Interviewer: The starting design is an antibody Fv against a thermonuclease family protein from Brachyspira.

The target sequence: MDGDTISYNNNLYRFIGIDAPELEQVYGKEARDYVSNLIKNSDKVSMLVSSYDIFDRILCHVLIDDVPLAYYMIEEKLAKETVLKYGDNGFSEIASNIVYLSKFQGRRKFTDPARYRRENR

The starting heavy and light chains: VH: QVQLVQSGAEVRKPGASTKVSCKASGYNYLFVYMHWVRQAPGQGLEWMGIIDMLDGSTTYAQKLQGRVTMTRDTSTSTVYMELSSLRSEDTAVYYCARSNVQVGSDDWRMYYWGQGTLVTVSS VL: QSVLTQPSSVSGTPGQRVTISCSGSSSNIGSSGVNWYQQLPGTAPKLLIYGNNDRRSGVPDRFSGSKSGTSASLAISGLQSEDEADYYCAARDSSRNIAVFGGGTKLTVL

The two are predicted to dock like this:
């Protein structure tokens, strides 16, 4: 799976509100390694579960020391936001912050991470 | 890992201003709060204020209102604390500290601290 | 003075259990998680306990925190000489505009 999916205790989890590159993409390993490093260096990892998708993955927000993982991923440009297309999945505060972080990046003339990753294949 | 690195020690005269910097190294993550906390010699910790690194909004301790200004430079992940109209009782070690924007009850737990900057106010 | 009240000092001998109290009000401890910081001589404070009773990674389990109403407590069991330090409690005010610290407690290991 890519940087927006993890396996834990025999369950597959899909991170909501974001879309990360596939493992074979240039930044796919970077996204996975960044998630792994956040977990390794945390005091506490917890989850806010929304539902299951059609692949029986658990749709959730992962919290790193009470901070949604999605915030880190959007800020680091290792995922793009999907809230505007798919909604808030029942977590309006987190969704609003994901959208806010995404818009903030555009106004600062940051290189589009997906385009950058595609161009540096 | 995240490290907060502060500018060097300063000596100032009464009535002057000081501006201390605090640069985050490691991750360029801006959705955080930066705090300033000072400690006079032999005394306890005194919270001075907070700045949101992303939008720049600030709240200051009432005692320091009108004398303290906090700003940030998002391109360098740096926060600044400026204290004006200095007095001898402003002699202290000034710390920056970081807390994260968290879900639920946000207690402003300060995970990371700078090494401190001694500001001495003497004539 | 400090908004949160701590004893100025406490002492114990190696192996003993000591507690450090922190007294506040409904607007701070009563409505916020309580954080505890350890400050070794000549160093910056470091987060030890957060959210009343959660330990920072790398903090021994002989350190524990608790809260009841508007009071909080830090307990150190199996006291060791390296525990000698200043300890501060902290909380956010219910206005969510400020943080408040206790006056600090000097722990001496005899």
């Amino acid at each position: 799976m890519d940087g927006d999916t993890i396996s834990y205790n025999n369950n597959l989890y899909r991170f909501i509100g974001i879309d990360a590159p596939e493992l074979e993409q240039v930044y796919g390993k970077e996204a996975r390694d960044y998630v792994s490093n956040l977990i390794k260096n945390s005091d506490k990892v917890s989850m806010l579960v929304s539902s299951y998708d059609i692949f029986d993955r658990i749709l959730c927000h992962v919290l790193i020391d009470d901070v949604p993982l999605a915030y880190y991923m959007i800020e680091e440009k290792l995922a793009k936001e999907t809230v505007l297309k798919y909604g808030d999945n029942g977590f309006s505060e987190i969704a609003s912050n994901i959208v806010y972080l995404s818009k903030f990046q555009g106004r600062r003339k940051f290189t589009d991470p997906a385009r950058y990753r595609r161009e540096n294949r | 890992q995240v490290q907060l690195v502060q500018s060097g020690a300063e000596v100032r005269k009464p009535g002057a201003s000081t501006k201390v910097s605090c640069k985050a190294s490691g991750y360029n993550y801006l959705f955080v709060y930066m705090h300033w906390v000072r400690q006079a010699p032999g005394q306890g910790l005194e919270w001075m204020g907070i700045i949101d690194m992303l939008d720049g909004s600030t709240t200051y301790a009432q005692k320091l209102q009108g004398r303290v200004t906090m700003t940030r430079d998002t391109s360098t992940s740096t926060v600044y604390m400026e204290l004006s109209s200095l007095r001898s009782e402003d002699t202290a070690v000034y710390y920056c500290a970081r807390s994260n924007v968290q879900v639920g009850s946000d207690d402003w737990r300060m995970y990371y601290w700078g090494q401190g900057t001694l500001v001495t106010v003497s004539s | 003075q400090s908004v949160l009240t701590q004893p100025s000092s406490v002492s114990g001998t190696p192996g003993q259990r000591v507690t450090i109290s922190c007294s506040g009000s409904s607007s701070n401890i009563g409505s916020s998680g309580v954080n505890w910081y350890q400050q070794l001589p000549g160093t910056a404070p470091k987060l030890l306990i957060y959210g009343n009773n959660d330990r920072r990674s790398g903090v021994p389990d002989r350190f524990s925190g608790s809260k009841s109403g508007t009071s909080a407590s830090l307990a150190i069991s199996g006291l060791q000489s390296e525990d000698e330090a200043d300890y501060y409690c902290a909380a956010r005010d219910s206005s969510r505009n400020i943080a408040v610290f206790g006056g600090g407690t000097k722990l001496t290991v005899l």

How does the design sit?

Designer: The structures and binding changes all come from computation, not measurement. Numbering is sequential along each chain, without an antibody scheme.

In CDR-H1, heavy Tyr29 lies against target Tyr71, Tyr72 and Glu75, and heavy Phe31 against target Tyr71, Asn97 and Leu101, all in helices. CDR-H3 follows a target loop, where heavy Arg109 forms a salt bridge with target Asp66. In CDR-L2, light Asp54 and Arg56 pair with target Lys44 and Asp43, respectively.

Interviewer: Does heavy Leu54→Ile + Val103→Phe compromise binding relative to the start?

Designer: No, it's a predicted improvement and becomes the incumbent. Heavy Phe103 keeps valine's backbone hydrogen bond to target Asp66 and its contacts with target Pro68 and Ile94, while also reaching target Leu48, Leu63 and Glu93. Heavy Ile54, like leucine, rests on target Tyr100 and Phe104. The ring probably fills a largely hydrophobic pocket better, though neither substitution is isolated.

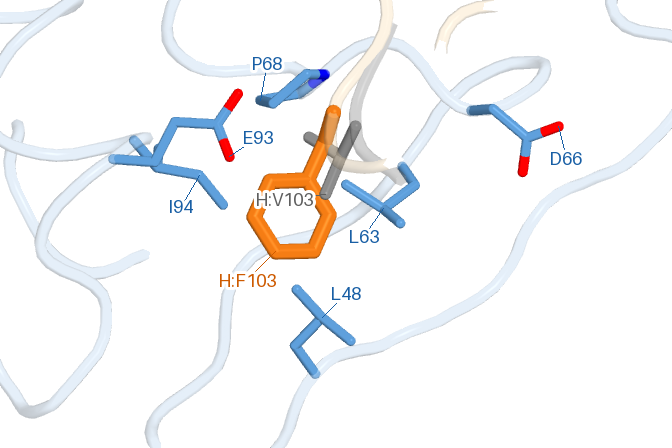
Heavy Val103→Phe, old side chain gray and new orange, with target Leu48, Leu63, Asp66, Pro68, Glu93 and Ile94 in blue. Here and below, any dashes link polar atoms that lie close in one sampled model; the discussion ignores those that don't recur across predictions.

Interviewer: Is it a worse binder than the incumbent after heavy Leu30→Tyr + Gly104→Arg?

Designer: No, predicted binding is about the same, so the incumbent stays. Heavy Tyr30 keeps the backbone hydrogen bond to target Glu75 and adds packing there. Heavy Arg104, like glycine, only grazes target Glu93, so the opposite charges yield no salt bridge.

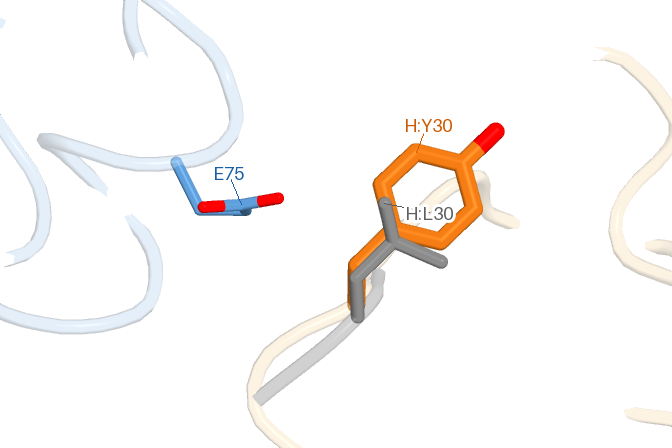
Heavy Leu30→Tyr beside target Glu75.

Interviewer: Is heavy Asn28→Ala + Ser105→Thr bad news for binding?

Designer: No, the prediction is good news, and both substitutions carry forward. Heavy Ala28 brushes target Glu75, as asparagine does, and now Glu76 too. Heavy Thr105 just reaches target Asp66, where serine has no steady contact. These faint contacts don't explain the gain.

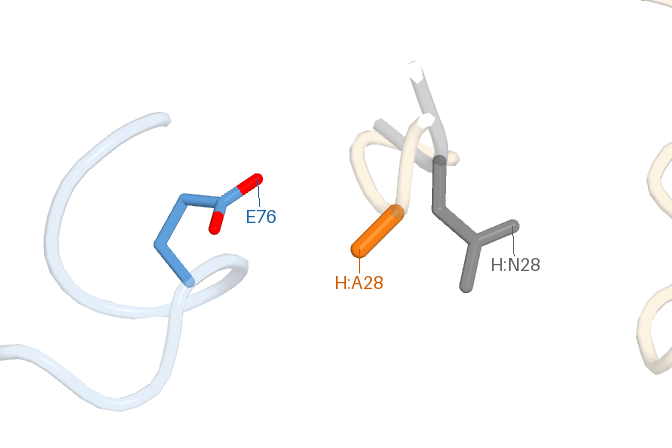
Heavy Asn28→Ala near target Glu76.

Interviewer: Would light Tyr50→Leu + Arg56→Pro be expected to raise or lower binding?

Designer: Lower it sharply, most likely, so the incumbent stays. No reliable pose emerges. In the incumbent, light Tyr50, a framework residue, leans on target Asp43, which light Arg56 only skims. Losing the ring may remove support, or proline may distort CDR-L2.

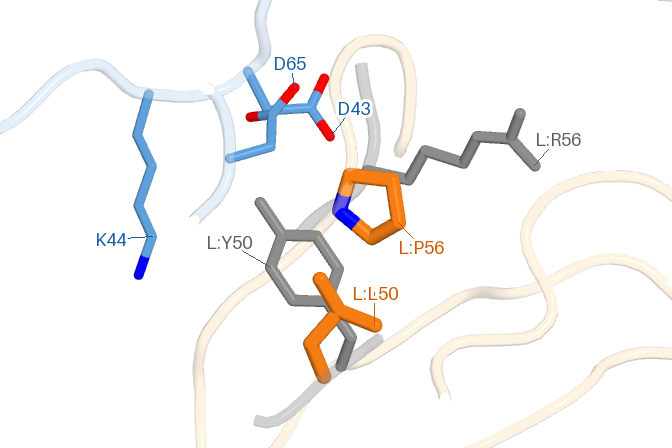
Light Tyr50→Leu + Arg56→Pro laid onto the earlier pose, with target Asp43, Lys44 and Asp65.

Interviewer: Does heavy Gln102→Thr + Tyr111→Trp compromise binding?

Designer: No, it's predicted to match the incumbent, and isn't kept. Heavy Thr102 meets target Asp66 as glutamine does. The larger heavy Trp111 turns tyrosine's glancing contacts with target Asp43 and Asp65 into packing. Light Asp54 also comes near the like-charged target Asp66, possibly offsetting that.

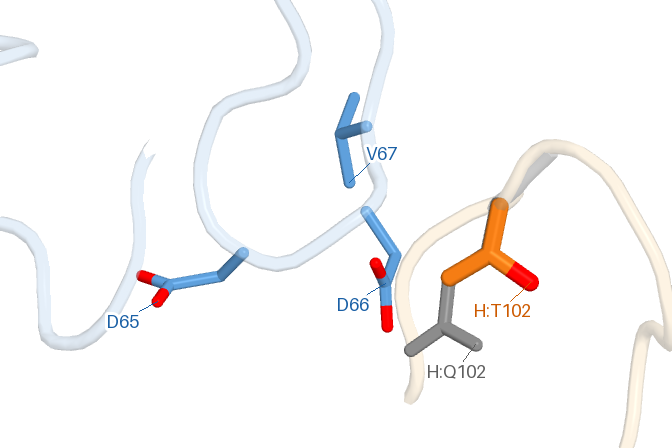
Heavy Gln102→Thr beside target Asp65, Asp66 and Val67.

Interviewer: Is it a worse binder after heavy Met34→Ile + heavy Tyr111→Trp + light Ser95→Ile?

Designer: No, modelled binding is about level, and the incumbent holds. Heavy position 34 and light position 95 have no steady target contact before or after. Heavy Trp111 again settles against target Asp43 and Asp65, so closer contact there need not bring a gain.

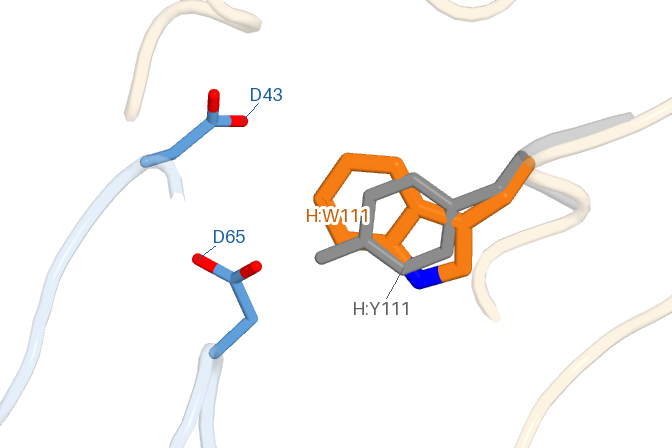
Heavy Tyr111→Trp with target Asp43 and Asp65.

Interviewer: Is heavy Phe31→Val + light Arg56→Tyr bad news?

Designer: Yes, very bad news for predicted binding, and it's dropped. The variant can't be placed with confidence. Valine is probably too short to span target Tyr71, Asn97 and Leu101 as heavy Phe31 does. Light Arg56 hardly meets target Asp43, but its replacement may contribute.

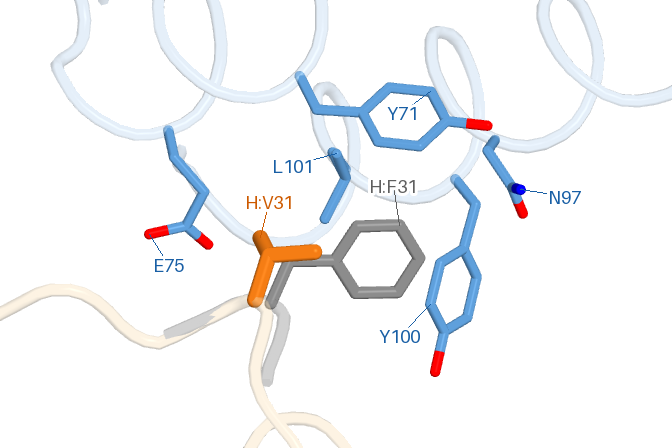
Heavy Phe31→Val laid onto the earlier pose, with target Tyr71, Glu75, Asn97, Tyr100 and Leu101.

Interviewer: Should heavy Phe103→Leu + Tyr111→Phe raise or lower binding?

Designer: Lower it, by the prediction, so neither is kept. Heavy Leu103 retains the backbone bond and most pocket contacts but loses target Leu48, suggesting that the ring's reach matters. Heavy Phe111 remains as marginal as tyrosine against target Asp43 and Asp65.

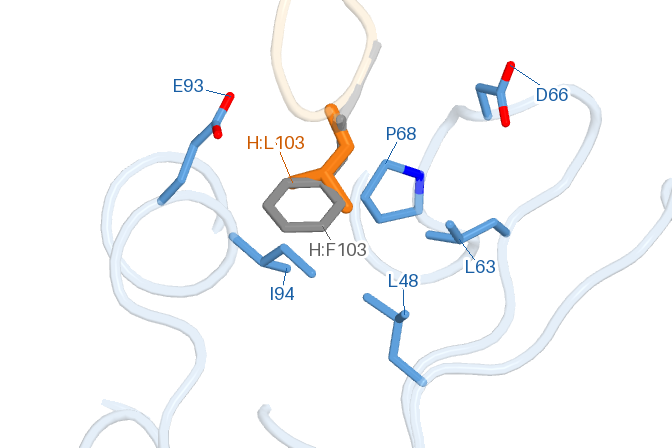
Heavy Phe103→Leu among target Leu48, Leu63, Pro68, Glu93 and Ile94.

Interviewer: Does heavy Tyr29→Glu + Asp55→Gly compromise binding?

Designer: Yes, severely in the prediction, and the incumbent stays. With no dependable pose, I can only infer why. Replacing heavy Tyr29 with glutamate would put a negative charge near target Glu75 and Glu76. Heavy Asp55 only brushes target Tyr100, though glycine could loosen CDR-H2.

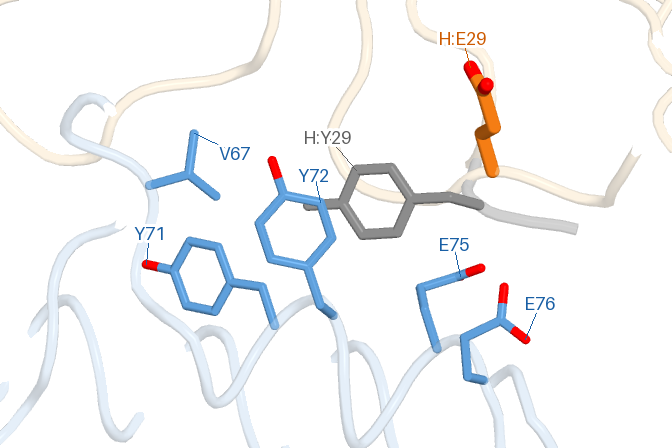
Heavy Tyr29→Glu laid onto the earlier pose, with target Tyr71, Tyr72, Glu75 and Glu76.

Interviewer: Is it a worse binder after heavy Ala28→Arg + heavy Asp55→Met + light Tyr50→Val?

Designer: Yes, it's predicted to bind far worse and is set aside. Its placement is uncertain. Arginine might seem suited to target Glu75 and Glu76, but could crowd the space heavy Ala28 occupies. This step also removes light Tyr50 from target Asp43 and changes heavy Asp55 again, so the cause is unresolved.

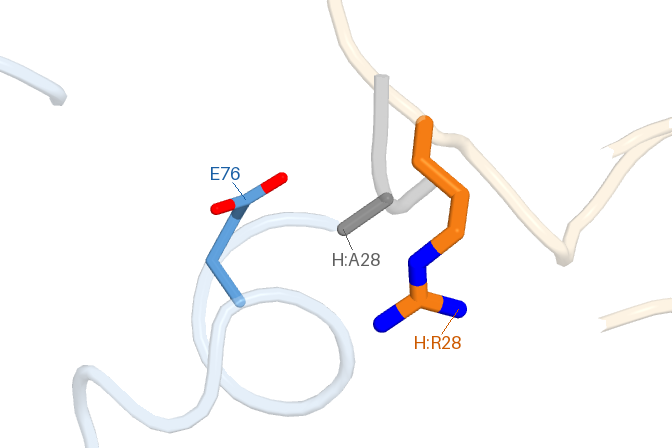
Heavy Ala28→Arg laid onto the earlier pose, near target Glu76.

Interviewer: Is heavy Tyr29→Leu + Gln102→Thr + Phe103→Val bad news?

Designer: Yes, computed binding falls, and the incumbent remains. Heavy Val103 gives up target Leu48 and Glu93. Heavy Leu29 keeps target Tyr71 and Tyr72 but loses Glu75, while heavy Thr102 still meets target Asp66. An underfilled pocket again fits, without being isolated.

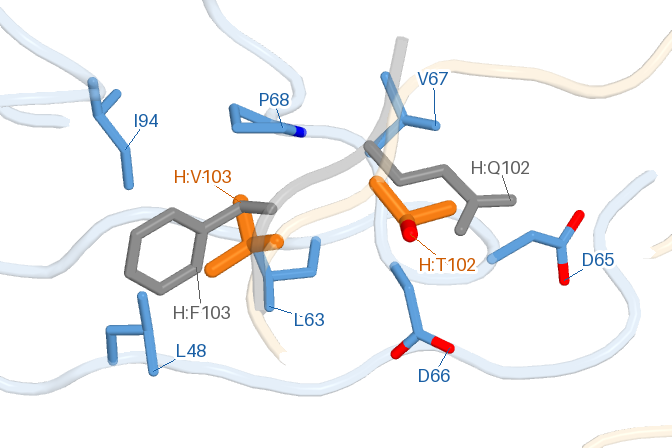
Heavy Phe103→Val + Gln102→Thr with target Leu48, Leu63, Asp66, Pro68 and Ile94.

Interviewer: Would heavy Asn100→Ile + light Asp54→Ile raise or lower binding?

Designer: A large drop is expected, so both are discarded. No convincing complex is found. Isoleucine cannot replace the salt bridge from light Asp54 to target Lys44, and its branched shape may fit poorly where heavy Asn100 meets target Val67.

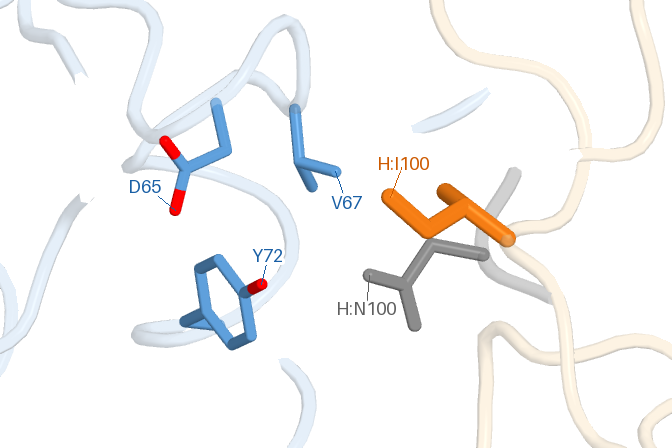
Heavy Asn100→Ile laid onto the earlier pose, with target Asp65, Val67 and Tyr72.

Interviewer: Does heavy Leu30→Ile + Tyr111→Gly compromise binding?

Designer: Yes, the predicted loss is large, and the incumbent stands. The pose becomes unreliable. Isoleucine branches near the backbone and might disturb heavy Leu30's hydrogen bond to target Glu75. Heavy Tyr111 only skims target Asp43 and Asp65, but its ring may brace CDR-H3 as glycine cannot.

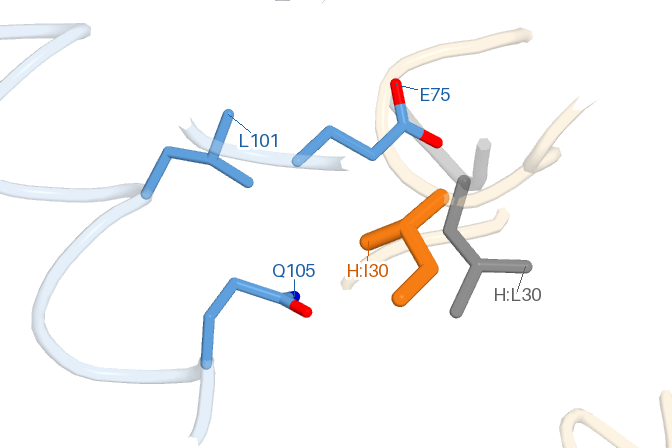
Heavy Leu30→Ile with target Glu75, Leu101 and Gln105.

Interviewer: Is it a worse binder after heavy Tyr29→Asn + Asp106→Thr + Tyr111→Trp?

Designer: No, it's predicted to bind better and becomes the incumbent. Heavy Asn29 trades the ring's packing for a backbone hydrogen bond to target Glu75. Heavy Ala28 now rests on target Tyr72, and heavy Leu30 on target Glu75 and Phe104, suggesting that CDR-H1 settles closer. Heavy Trp111 presses on target Asp65. Heavy position 106 has no steady contact either way, though shedding a negative charge may suit this acidic surface. No single substitution can take the credit.

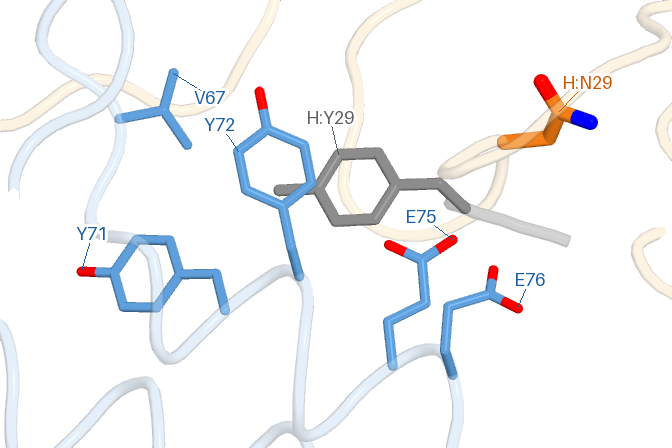
Heavy Tyr29→Asn with target Val67, Tyr71, Tyr72, Glu75 and Glu76.

Interviewer: Is heavy Met110→Leu + light Asn53→Ser bad news?

Designer: Neither good nor bad for predicted binding, so the incumbent stays. Neither position steadily touches the target, before or after.

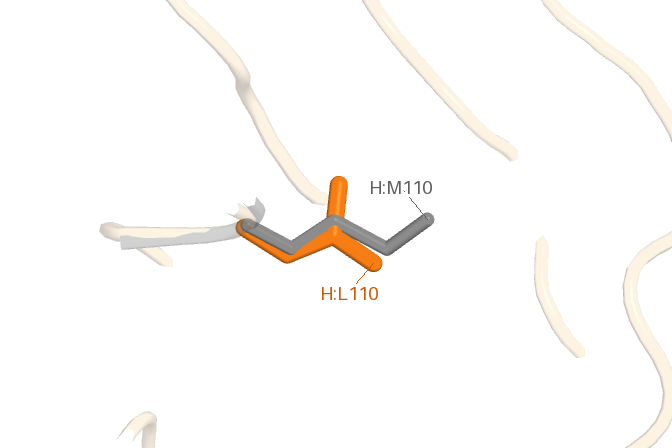
Heavy Met110→Leu, with no target residue close enough to draw.

Interviewer: Which design comes out best?

Designer: The one carrying heavy Asn28→Ala + Tyr29→Asn + Leu54→Ile + Val103→Phe + Ser105→Thr + Asp106→Thr + Tyr111→Trp, with the light chain unchanged. It's predicted to bind far better than the start, through a confidently modelled interface.

Its sequence: VH: QVQLVQSGAEVRKPGASTKVSCKASGYANLFVYMHWVRQAPGQGLEWMGIIDMIDGSTTYAQKLQGRVTMTRDTSTSTVYMELSSLRSEDTAVYYCARSNVQFGTTDWRMWYWGQGTLVTVSS VL: QSVLTQPSSVSGTPGQRVTISCSGSSSNIGSSGVNWYQQLPGTAPKLLIYGNNDRRSGVPDRFSGSKSGTSASLAISGLQSEDEADYYCAARDSSRNIAVFGGGTKLTVL

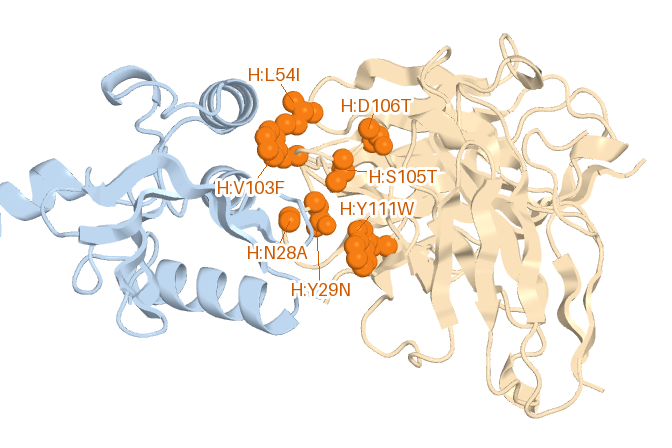
The final complex, target pale blue and binder pale orange, with side chains that differ from the start as orange spheres.

Interviewer: What does this target want from a binder?

Designer: The predictions favor phenylalanine at heavy 103, reaching target Leu48 while its backbone bonds to target Asp66. Against the helices, they favor aromatic heavy Phe31, aliphatic heavy Leu30 and Ile54, and compact, uncharged residues at heavy 28 and 29, with the CDR-H1 backbone bonding to target Glu75. Along the target's loops, they favor keeping heavy Asn100, aromatics at heavy 111 and light 50, and the salt bridges from heavy Arg109 to target Asp66 and light Asp54 to target Lys44.

Because the substitutions come in groups, the cautions are inferences: avoid shrinking heavy 31, 103 or 111 or light 50, putting an acid at heavy 29, or removing light Asp54's charge. Treat heavy Asp55 and light Arg56 carefully too: despite their faint contacts, every step replacing either is predicted to bind far worse.